Client: The target is a bacterial dTTP/UTP pyrophosphatase, and the binder is a nanobody.

Target sequence: MSKANLENHHPGEDRDLDTSQTKDTRFREEGSRKKPLILASASPRRIELLKQIGIVPDDVIPADIDETPLKGELPRDLALRLSREKALAVSKENSESFILAADTVVETGRSVLDKTVNEGQARAALAKLSGKRHRVYGGITLVKPDGRTISRLCTTHVQFKRLSAADTEAYIASKEWDGKAGGYAIQGLAAGYIKFIRGSYSNVVGLSLYDTMKILDGAGYKPG

Starting nanobody: QVQLVESGGGLVQAGGSLRLSCAASGYTSSIGLMGWFRQAPGKEREGVAAMYVSVGTALYADSVKGRFTISRDKGKNTVYLQMDSLKPEDTATYYCAARPGPPYPNRKLQWGQGTQVTVSS

Modelled complex:
């Protein structure tokens, strides 16, 4: 975002926290003094979430790591470990940078519900979620320019109503399940199936913004 | 040396369209972010649209969402800004800008010379 807007956000906009309404995508003109922020995730949802709190990464470099769970690894530990490994993998080639990574793991009955990429997987995920509570773990890791790391885990509880056959067919037809951990996206039709959420809505979307702000503030990152 | 060359500006009536191009040369490292800024007389320069080159994800200023589209020619360091449904308020000098990608944390934007867009009523 441009720093040159002296009265930032006043023309027709009235907010304390920058949101989507009249959000000018402000690309700041800055010298080279600030360390860059790199998002180690390909997720468009995480990019949009960061923009919601006024953070535009200087680059987006997806990590390519082995995401296979370790033997006996709990879903919450998996989310944390993968967020750390993603951030560290990108930091190896990007010293002197802030590297932010995240990983989302959906758990029901102590099983992980992976990303769904076909209708059969999506149906199986919905069947496991129907009428039950599940957990969404969001692991978040920041690697600082000095190489030190900060990690946080966000846990959010979500309860689906019991899904009728008609509900399931409508959701499958929507294709909103494609590429989503747990087989659903809360920002769409599935919001109508969710009876209860306890925790962070943004975590269920893909990145806890509260935890992200805490990590970045604690690390001395100044958003541009 | 890094060079950004804009083209495609001009005069157009409200409701019309223009397509801007920006060709980048002289980069020895990857380009991380590429996009467009604009500056109207007496106003501060503001971001219009940008693209994360590695993943192709675009960001837009709220004032241009739904009307402007940034795109890229794969295999070339060229970005385009398709500007539809133009309004007099879009009148400005449009600048191409690019930021080098890692491993070099140079946050300074590289700038083109600018191309004038004038939208008449």
């Amino acid at each position: 975002m441009s720093k040159a807007n002296l009265e930032n956000h006043h023309p027709g906009e009235d907010r304390d926290l920058d949101t989507s309404q009249t959000k000018d995508t402000r690309f700041r003109e800055e010298g080279s003094r600030k360390k860059p922020l790199i998002l180690a995730s390909a997720s468009p949802r995480r990019i949009e979430l960061l923009k919601q709190i006024g953070i535009v990464p200087d680059d987006v470099i997806p990590a390519d790591i082995d995401e296979t769970p370790l033997k006996g690894e709990l879903p919450r530990d998996l989310a944390l470990r993968l967020s750390r490994e993603k951030a560290l993998a990108v930091s190896k080639e990007n010293s002197e940078s802030f590297i932010l990574a995240a990983d989302t793991v959906v758990e029901t009955g102590r099983s992980v519900l992976d990303k769904t990429v076909n209708e059969g997987q999506a149906r199986a995920a919905l069947a496991k979620l129907s009428g039950k509570r599940h957990r969404v773990y969001g692991g978040i890791t920041l690697v600082k320019p000095d190489g030190r790391t900060i990690s946080r885990l966000c846990t959010t509880h979500v309860q689906f109503k019991r899904l009728s056959a008609a509900d399931t067919e409508a959701y499958i037809a929507s294709k909103e399940w494609d590429g989503k951990a747990g087989g659903y996206a809360i920002q769409g039709l599935a919001a109508g199936y969710i009876k209860f959420i306890r925790g962070s809505y943004s975590n269920v979307v893909g990145l806890s913004l509260y935890d992200t702000m805490k990590i970045l503030d604690g690390a001395g990152y100044k958003p541009g | 040396q890094v060079q950004l060359v804009e083209s495609g500006g001009g005069l157009v009536q409200a409701g019309g369209s223009l397509r801007l191009s920006c060709a980048a040369s002289g980069y020895t490292s990857s380009i991380g972010l590429m996009g467009w800024f604009r500056q109207a007389p007496g106003k501060e320069r503001e971001g219009v649209a940008a693209m994360y080159v590695s993943v192709g994800t675009a960001l837009y200023a709220d004032s241009v969402k739904g009307r402007f589209t940034i795109s890229r020619d794969k295999g070339k360091n060229t970005v385009y800004l398709q500007m539809d449904s133009l309004k007099p308020e879009d009148t400005a000098t449009y600048y191409c800008a690019a930021r080098p990608g890692p491993p070099y944390p140079n946050r300074k934007l590289q700038w083109g010379q600018g191309t004038q867009v004038t939208v008449s009523s």

What is the site like?

Consultant: It centres on an exposed strand edge around target Asp58, Asp59 and Val60, flanked by Phe27 in a loop and Ile47, Glu48 and Lys51 on a helix. Numbering is sequential along each chain, not by an antibody scheme. Every structure and effect here is computed rather than measured.

Client: The first mutant puts serine in place of binder Ala50, leucine in place of Tyr52 and glycine in place of Ser54. It binds about as well as the start: true or false?

Consultant: False; predicted binding is far worse. Originally, Ala50 rests on target Phe27, Tyr52 lies against target Ile47, Pro57, Asp59 and Val60, and both Tyr52 and Ser54 hydrogen-bond to the target's backbone. The mutant has no reliable placement, and the three effects cannot be separated.

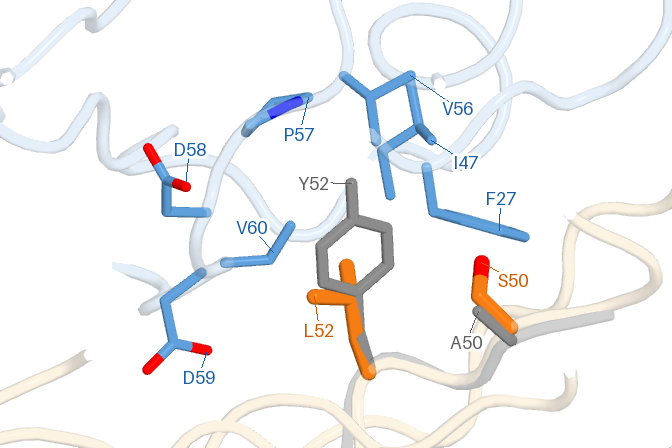
Leucine in place of Tyr52 and serine in place of Ala50 near target Phe27, Ile47 and Val60, with old side chains gray, new ones orange and target residues blue. Only one of the repeated predictions is pictured each time, with dashes for its possible hydrogen bonds; the discussion ignores those that don't recur across predictions.

Client: With leucine in place of both Gly32 and Tyr52, and proline in place of Leu109, would binding suffer?

Consultant: Yes, severely, by prediction. Gly32 and Leu109 only graze the target, so losing Tyr52 again is a plausible cause, but no dependable complex emerges to explain it. The start remains the current lead.

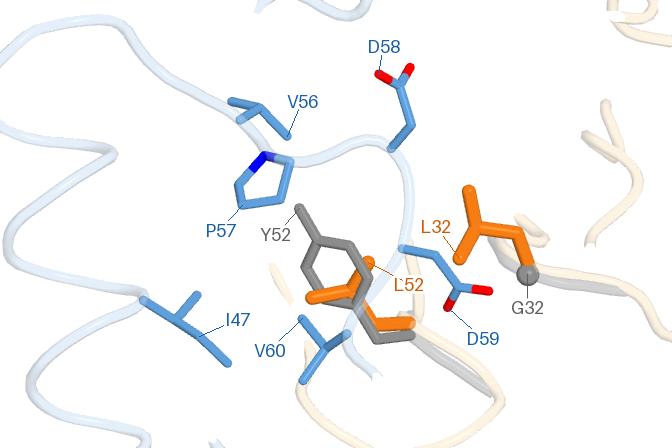
Leucine in place of Tyr52 and Gly32, near target Ile47, Asp59 and Val60.

Client: Give me a call on phenylalanine in place of Leu109: keep, cut or indifferent?

Consultant: Keep; modelled binding improves. In CDR3, leucine brushes target Arg28 and Glu29, whereas the broader ring settles against Glu29. The binder shifts, bringing its Phe37 onto both residues and its Lys65 into a salt bridge with target Glu48.

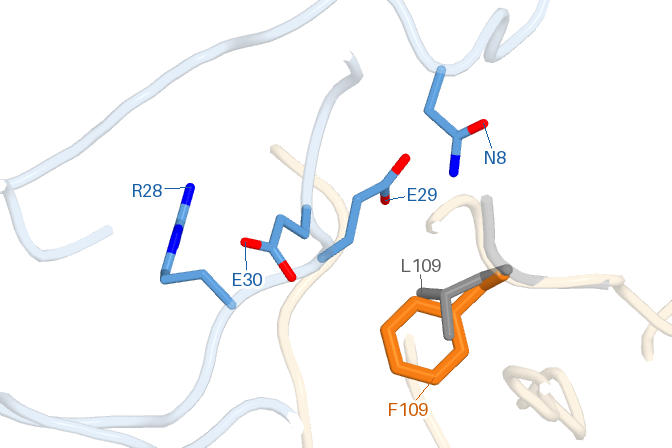
Phenylalanine in place of Leu109, beside target Arg28 and Glu29.

Client: Does methionine in place of Gly32 make binding less or more avid than the current lead's?

Consultant: Less avid, as computed, so glycine stays. The long CDR1 side chain reaches target Val60, but the binder moves: its Phe37 leaves target Arg28 and Glu29, and its Arg45 loses a salt bridge to Glu29. The bulk may not fit.

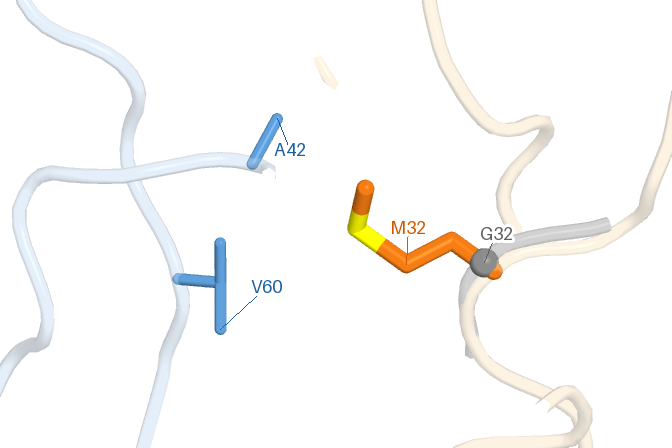
Methionine in place of Gly32, with target Ala42 and Val60.

Client: Could tryptophan in place of Leu33, asparagine in place of Tyr52 and isoleucine in place of Val55 cost some grip?

Consultant: Yes, the predicted grip loosens drastically, with no trustworthy pose, and none is kept. In the current lead, Leu33 makes no steady contact, while Val55 nestles against target Ala42, Val60 and Pro62. Removing Tyr52 is again suspect, though either larger residue could contribute.

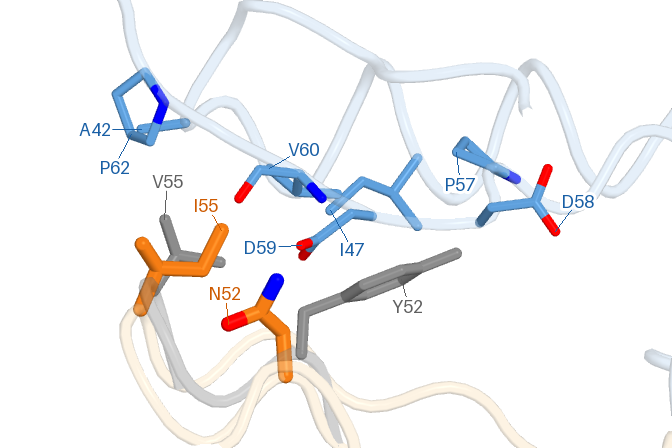
Asparagine in place of Tyr52 and isoleucine in place of Val55, near target Ala42, Val60 and Pro62.

Client: Would you expect serine in place of Leu59 to destabilise the complex?

Consultant: Yes, it is expected to, so leucine stays. This CDR2 leucine covers target Phe27 and Ile47; serine merely skims target Glu48 and Lys51, and binder Phe37 loses its hold on the Phe27 loop. A small polar group probably cannot cover that hydrophobic patch.

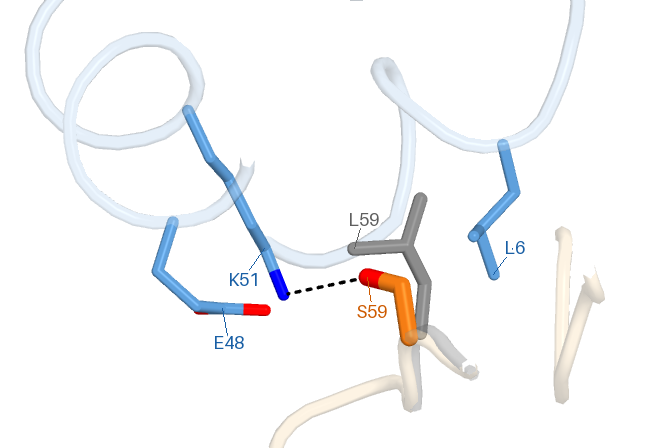
Serine in place of Leu59, near target Glu48 and Lys51.

Client: Valine in place of Pro102, lysine in place of Pro103 and aspartate in place of Asn106 leave binding about equal. True or false?

Consultant: False; predicted binding is better, and all three join the current lead. Pro102 touches target Asp59, Ile61 and Asn94. Valine instead meets target Pro36, Ile38, Asp58 and Asp59, and its backbone hydrogen-bonds to Asp59, plausibly using the amide hydrogen that proline lacks. Lys103 just reaches target Glu93 and Asn94, while Asp106 makes no lasting contact. The credit cannot be divided here.

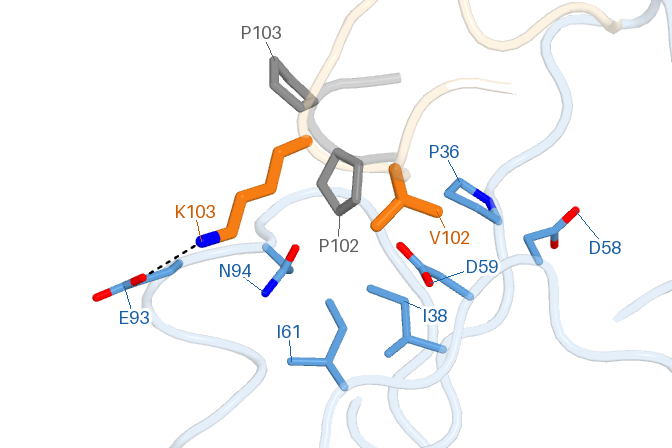
Valine in place of Pro102 and lysine in place of Pro103, with target Pro36, Ile38, Asp59 and Glu93.

Client: With aspartate in place of both Ser54 and Leu59, and glutamate in place of Gln110, would binding suffer?

Consultant: Yes, computed binding suffers, and the set is dropped. Position 54 loses its hydrogen bond to target Val60's backbone. Position 59 trades hydrophobic packing for a salt bridge with target Lys51, but sits near the like-charged Glu48. Binder Tyr60, Asp62 and Lys65 lose their links to that helix. Position 110 stays clear of the target.

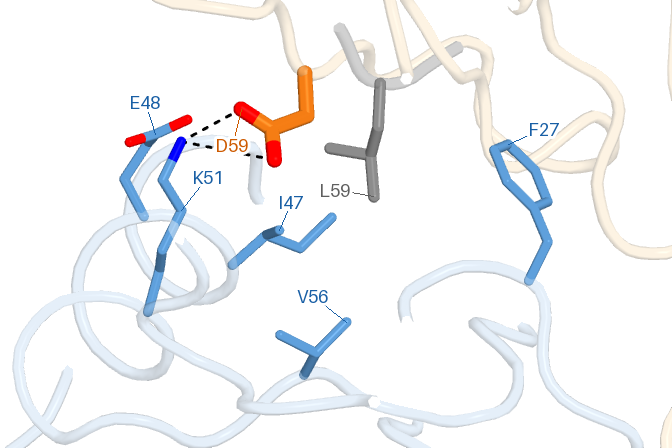
Aspartate in place of Leu59, with target Phe27, Ile47, Glu48 and Lys51.

Client: Your call on serine in place of Lys108: keep, cut or indifferent?

Consultant: Indifferent; predicted binding is flat, so lysine remains. Glancing contacts with target Glu7 and Asn8 give way to equally faint ones with Glu30 and Gly31. Binder Trp111 leaves target Glu29 at no evident cost.

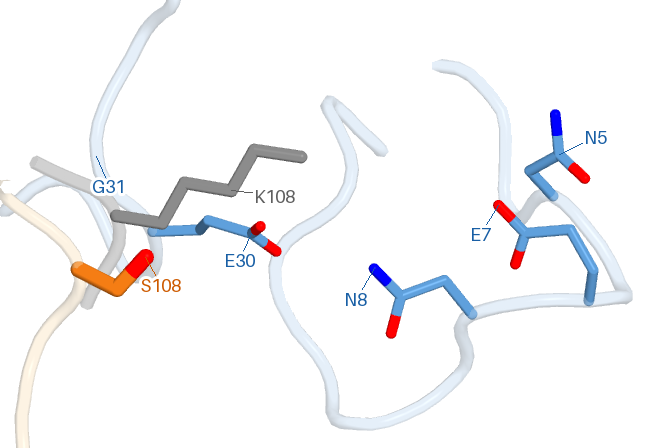
Serine in place of Lys108, with target Glu7, Asn8, Glu30 and Gly31.

Client: Does the mutant with glycine in place of Tyr52 bind less or more avidly?

Consultant: Far less avidly, by prediction, with no credible docking, so tyrosine stays. This change isolates Tyr52. Glycine can supply neither the ring's packing nor the hydrogen bond to target Pro57's backbone, which suggests that the tyrosine anchors CDR2.

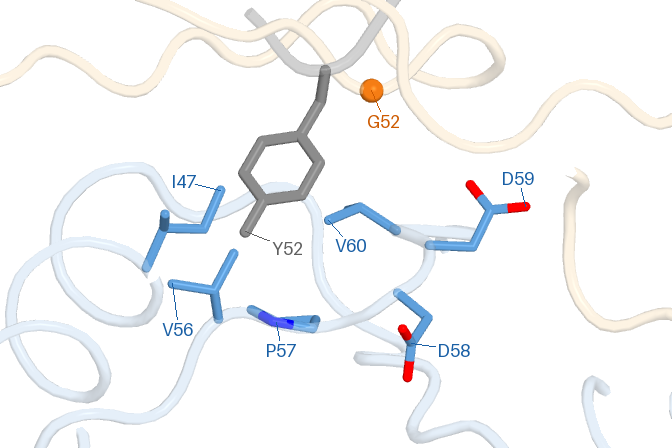
Glycine in place of Tyr52, with target Ile47, Pro57, Asp59 and Val60.

Client: Could histidine in place of Arg99 cost some grip?

Consultant: Yes, the modelled grip loosens sharply, so arginine stays. From CDR3 it forms a salt bridge with target Asp58 and hydrogen-bonds to that residue's backbone. Histidine, shorter and mostly neutral, hardly reaches Asp58, which probably explains the drop. Binder Asp62 also loses its pairing with target Lys51.

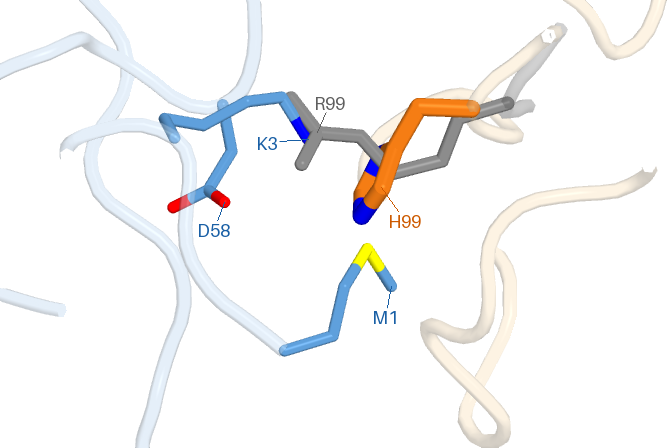
Histidine in place of Arg99, near target Asp58.

Client: Would you expect serine in place of Gly32 to destabilise the complex?

Consultant: No, it is predicted to stabilise it, giving a new current lead. Glycine grazes target Asp59; serine grazes Asp58 too, and binder Phe109 settles onto target Arg28. Such light contacts explain the gain only partly.

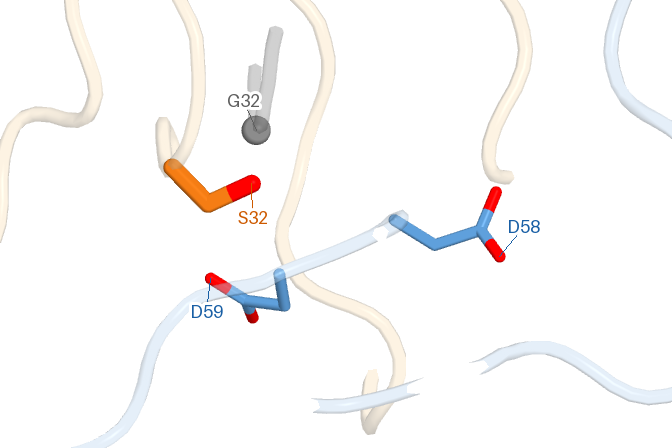
Serine in place of Gly32, beside target Asp58 and Asp59.

Client: Putting proline back in place of Lys103 leaves binding about equal. True or false?

Consultant: False; computed binding is worse, so lysine stays. The light touch on target Glu93 and Asn94 disappears, binder Val102 leaves target Asp58, and Phe109 leaves target Arg28. Lysine's charge or its freer backbone may matter.

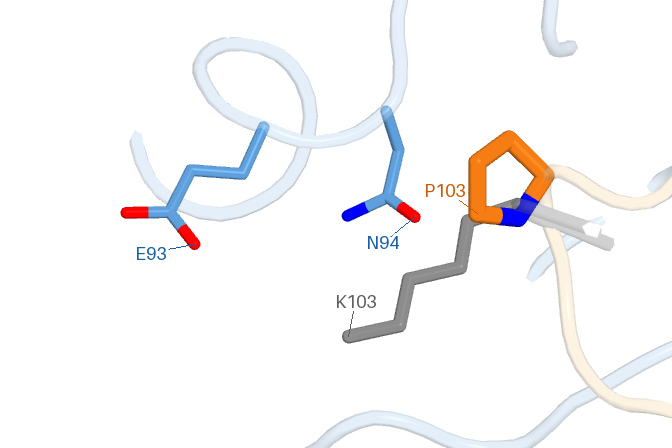
Proline in place of Lys103, near target Glu93 and Asn94.

Client: With proline in place of Arg107, would binding suffer?

Consultant: No, predicted binding improves, and proline is carried forward. Arginine leans on target Pro36, while proline has no steady contact. Yet as the binder shifts, its Ser32 hydrogen-bonds to target Asp59, and its Arg99 and Lys103 form salt bridges with target Asp59 and Glu93, respectively. Proline may hold CDR3 in a favorable shape.

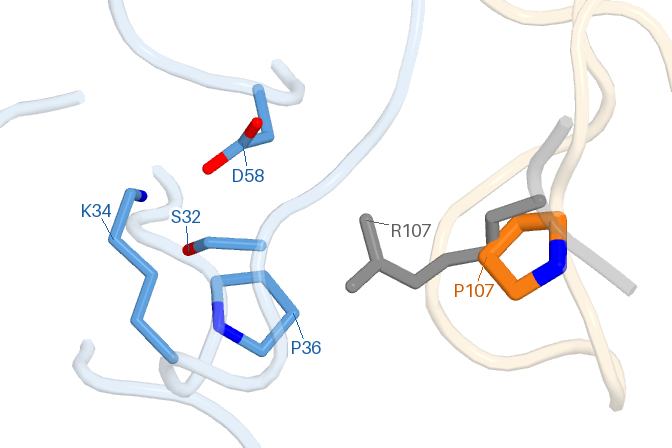
Proline in place of Arg107, with target Lys34, Pro36 and Asp58.

Client: And alanine in place of binder Ser32: keep, cut or indifferent?

Consultant: Indifferent; modelled binding holds level, so serine remains. Alanine gives up the hydrogen bond to target Asp59 and only brushes it, suggesting that this bond adds little.

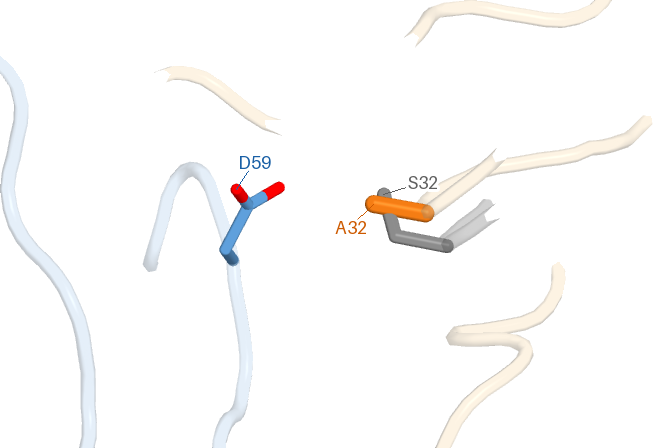
Alanine in place of binder Ser32, beside target Asp59.

Client: Which design is best overall?

Consultant: The one carrying Ser32, Val102, Lys103, Asp106, Pro107 and Phe109. It is predicted to bind far better than the start, with a confidently modelled interface.

Final sequence: QVQLVESGGGLVQAGGSLRLSCAASGYTSSISLMGWFRQAPGKEREGVAAMYVSVGTALYADSVKGRFTISRDKGKNTVYLQMDSLKPEDTATYYCAARPGVKYPDPKFQWGQGTQVTVSS

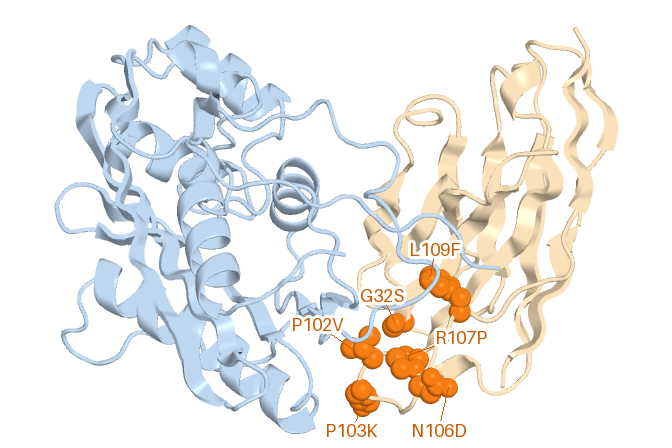
The whole final complex, with the target pale blue, the binder pale orange and side chains that differ from the start as orange spheres.

Client: What does this target want from a binder?

Consultant: The predictions favor tyrosine at binder position 52 against the strand edge, supported by Ser54 and Val55, though neither neighbor is tested alone. They favor hydrophobic leucine at 59 over target Ile47, arginine at 99 facing target Asp58 and Asp59, and lysine at 103 toward target Glu93. Valine at 102 offers packing and a backbone hydrogen bond. Proline at 107 and phenylalanine at 109 help, perhaps indirectly, and position 32 suits a small side chain, serine or alanine. They argue against replacing Tyr52, histidine at 99, proline at 103, bulk at 32, and small polar or acidic residues at 59.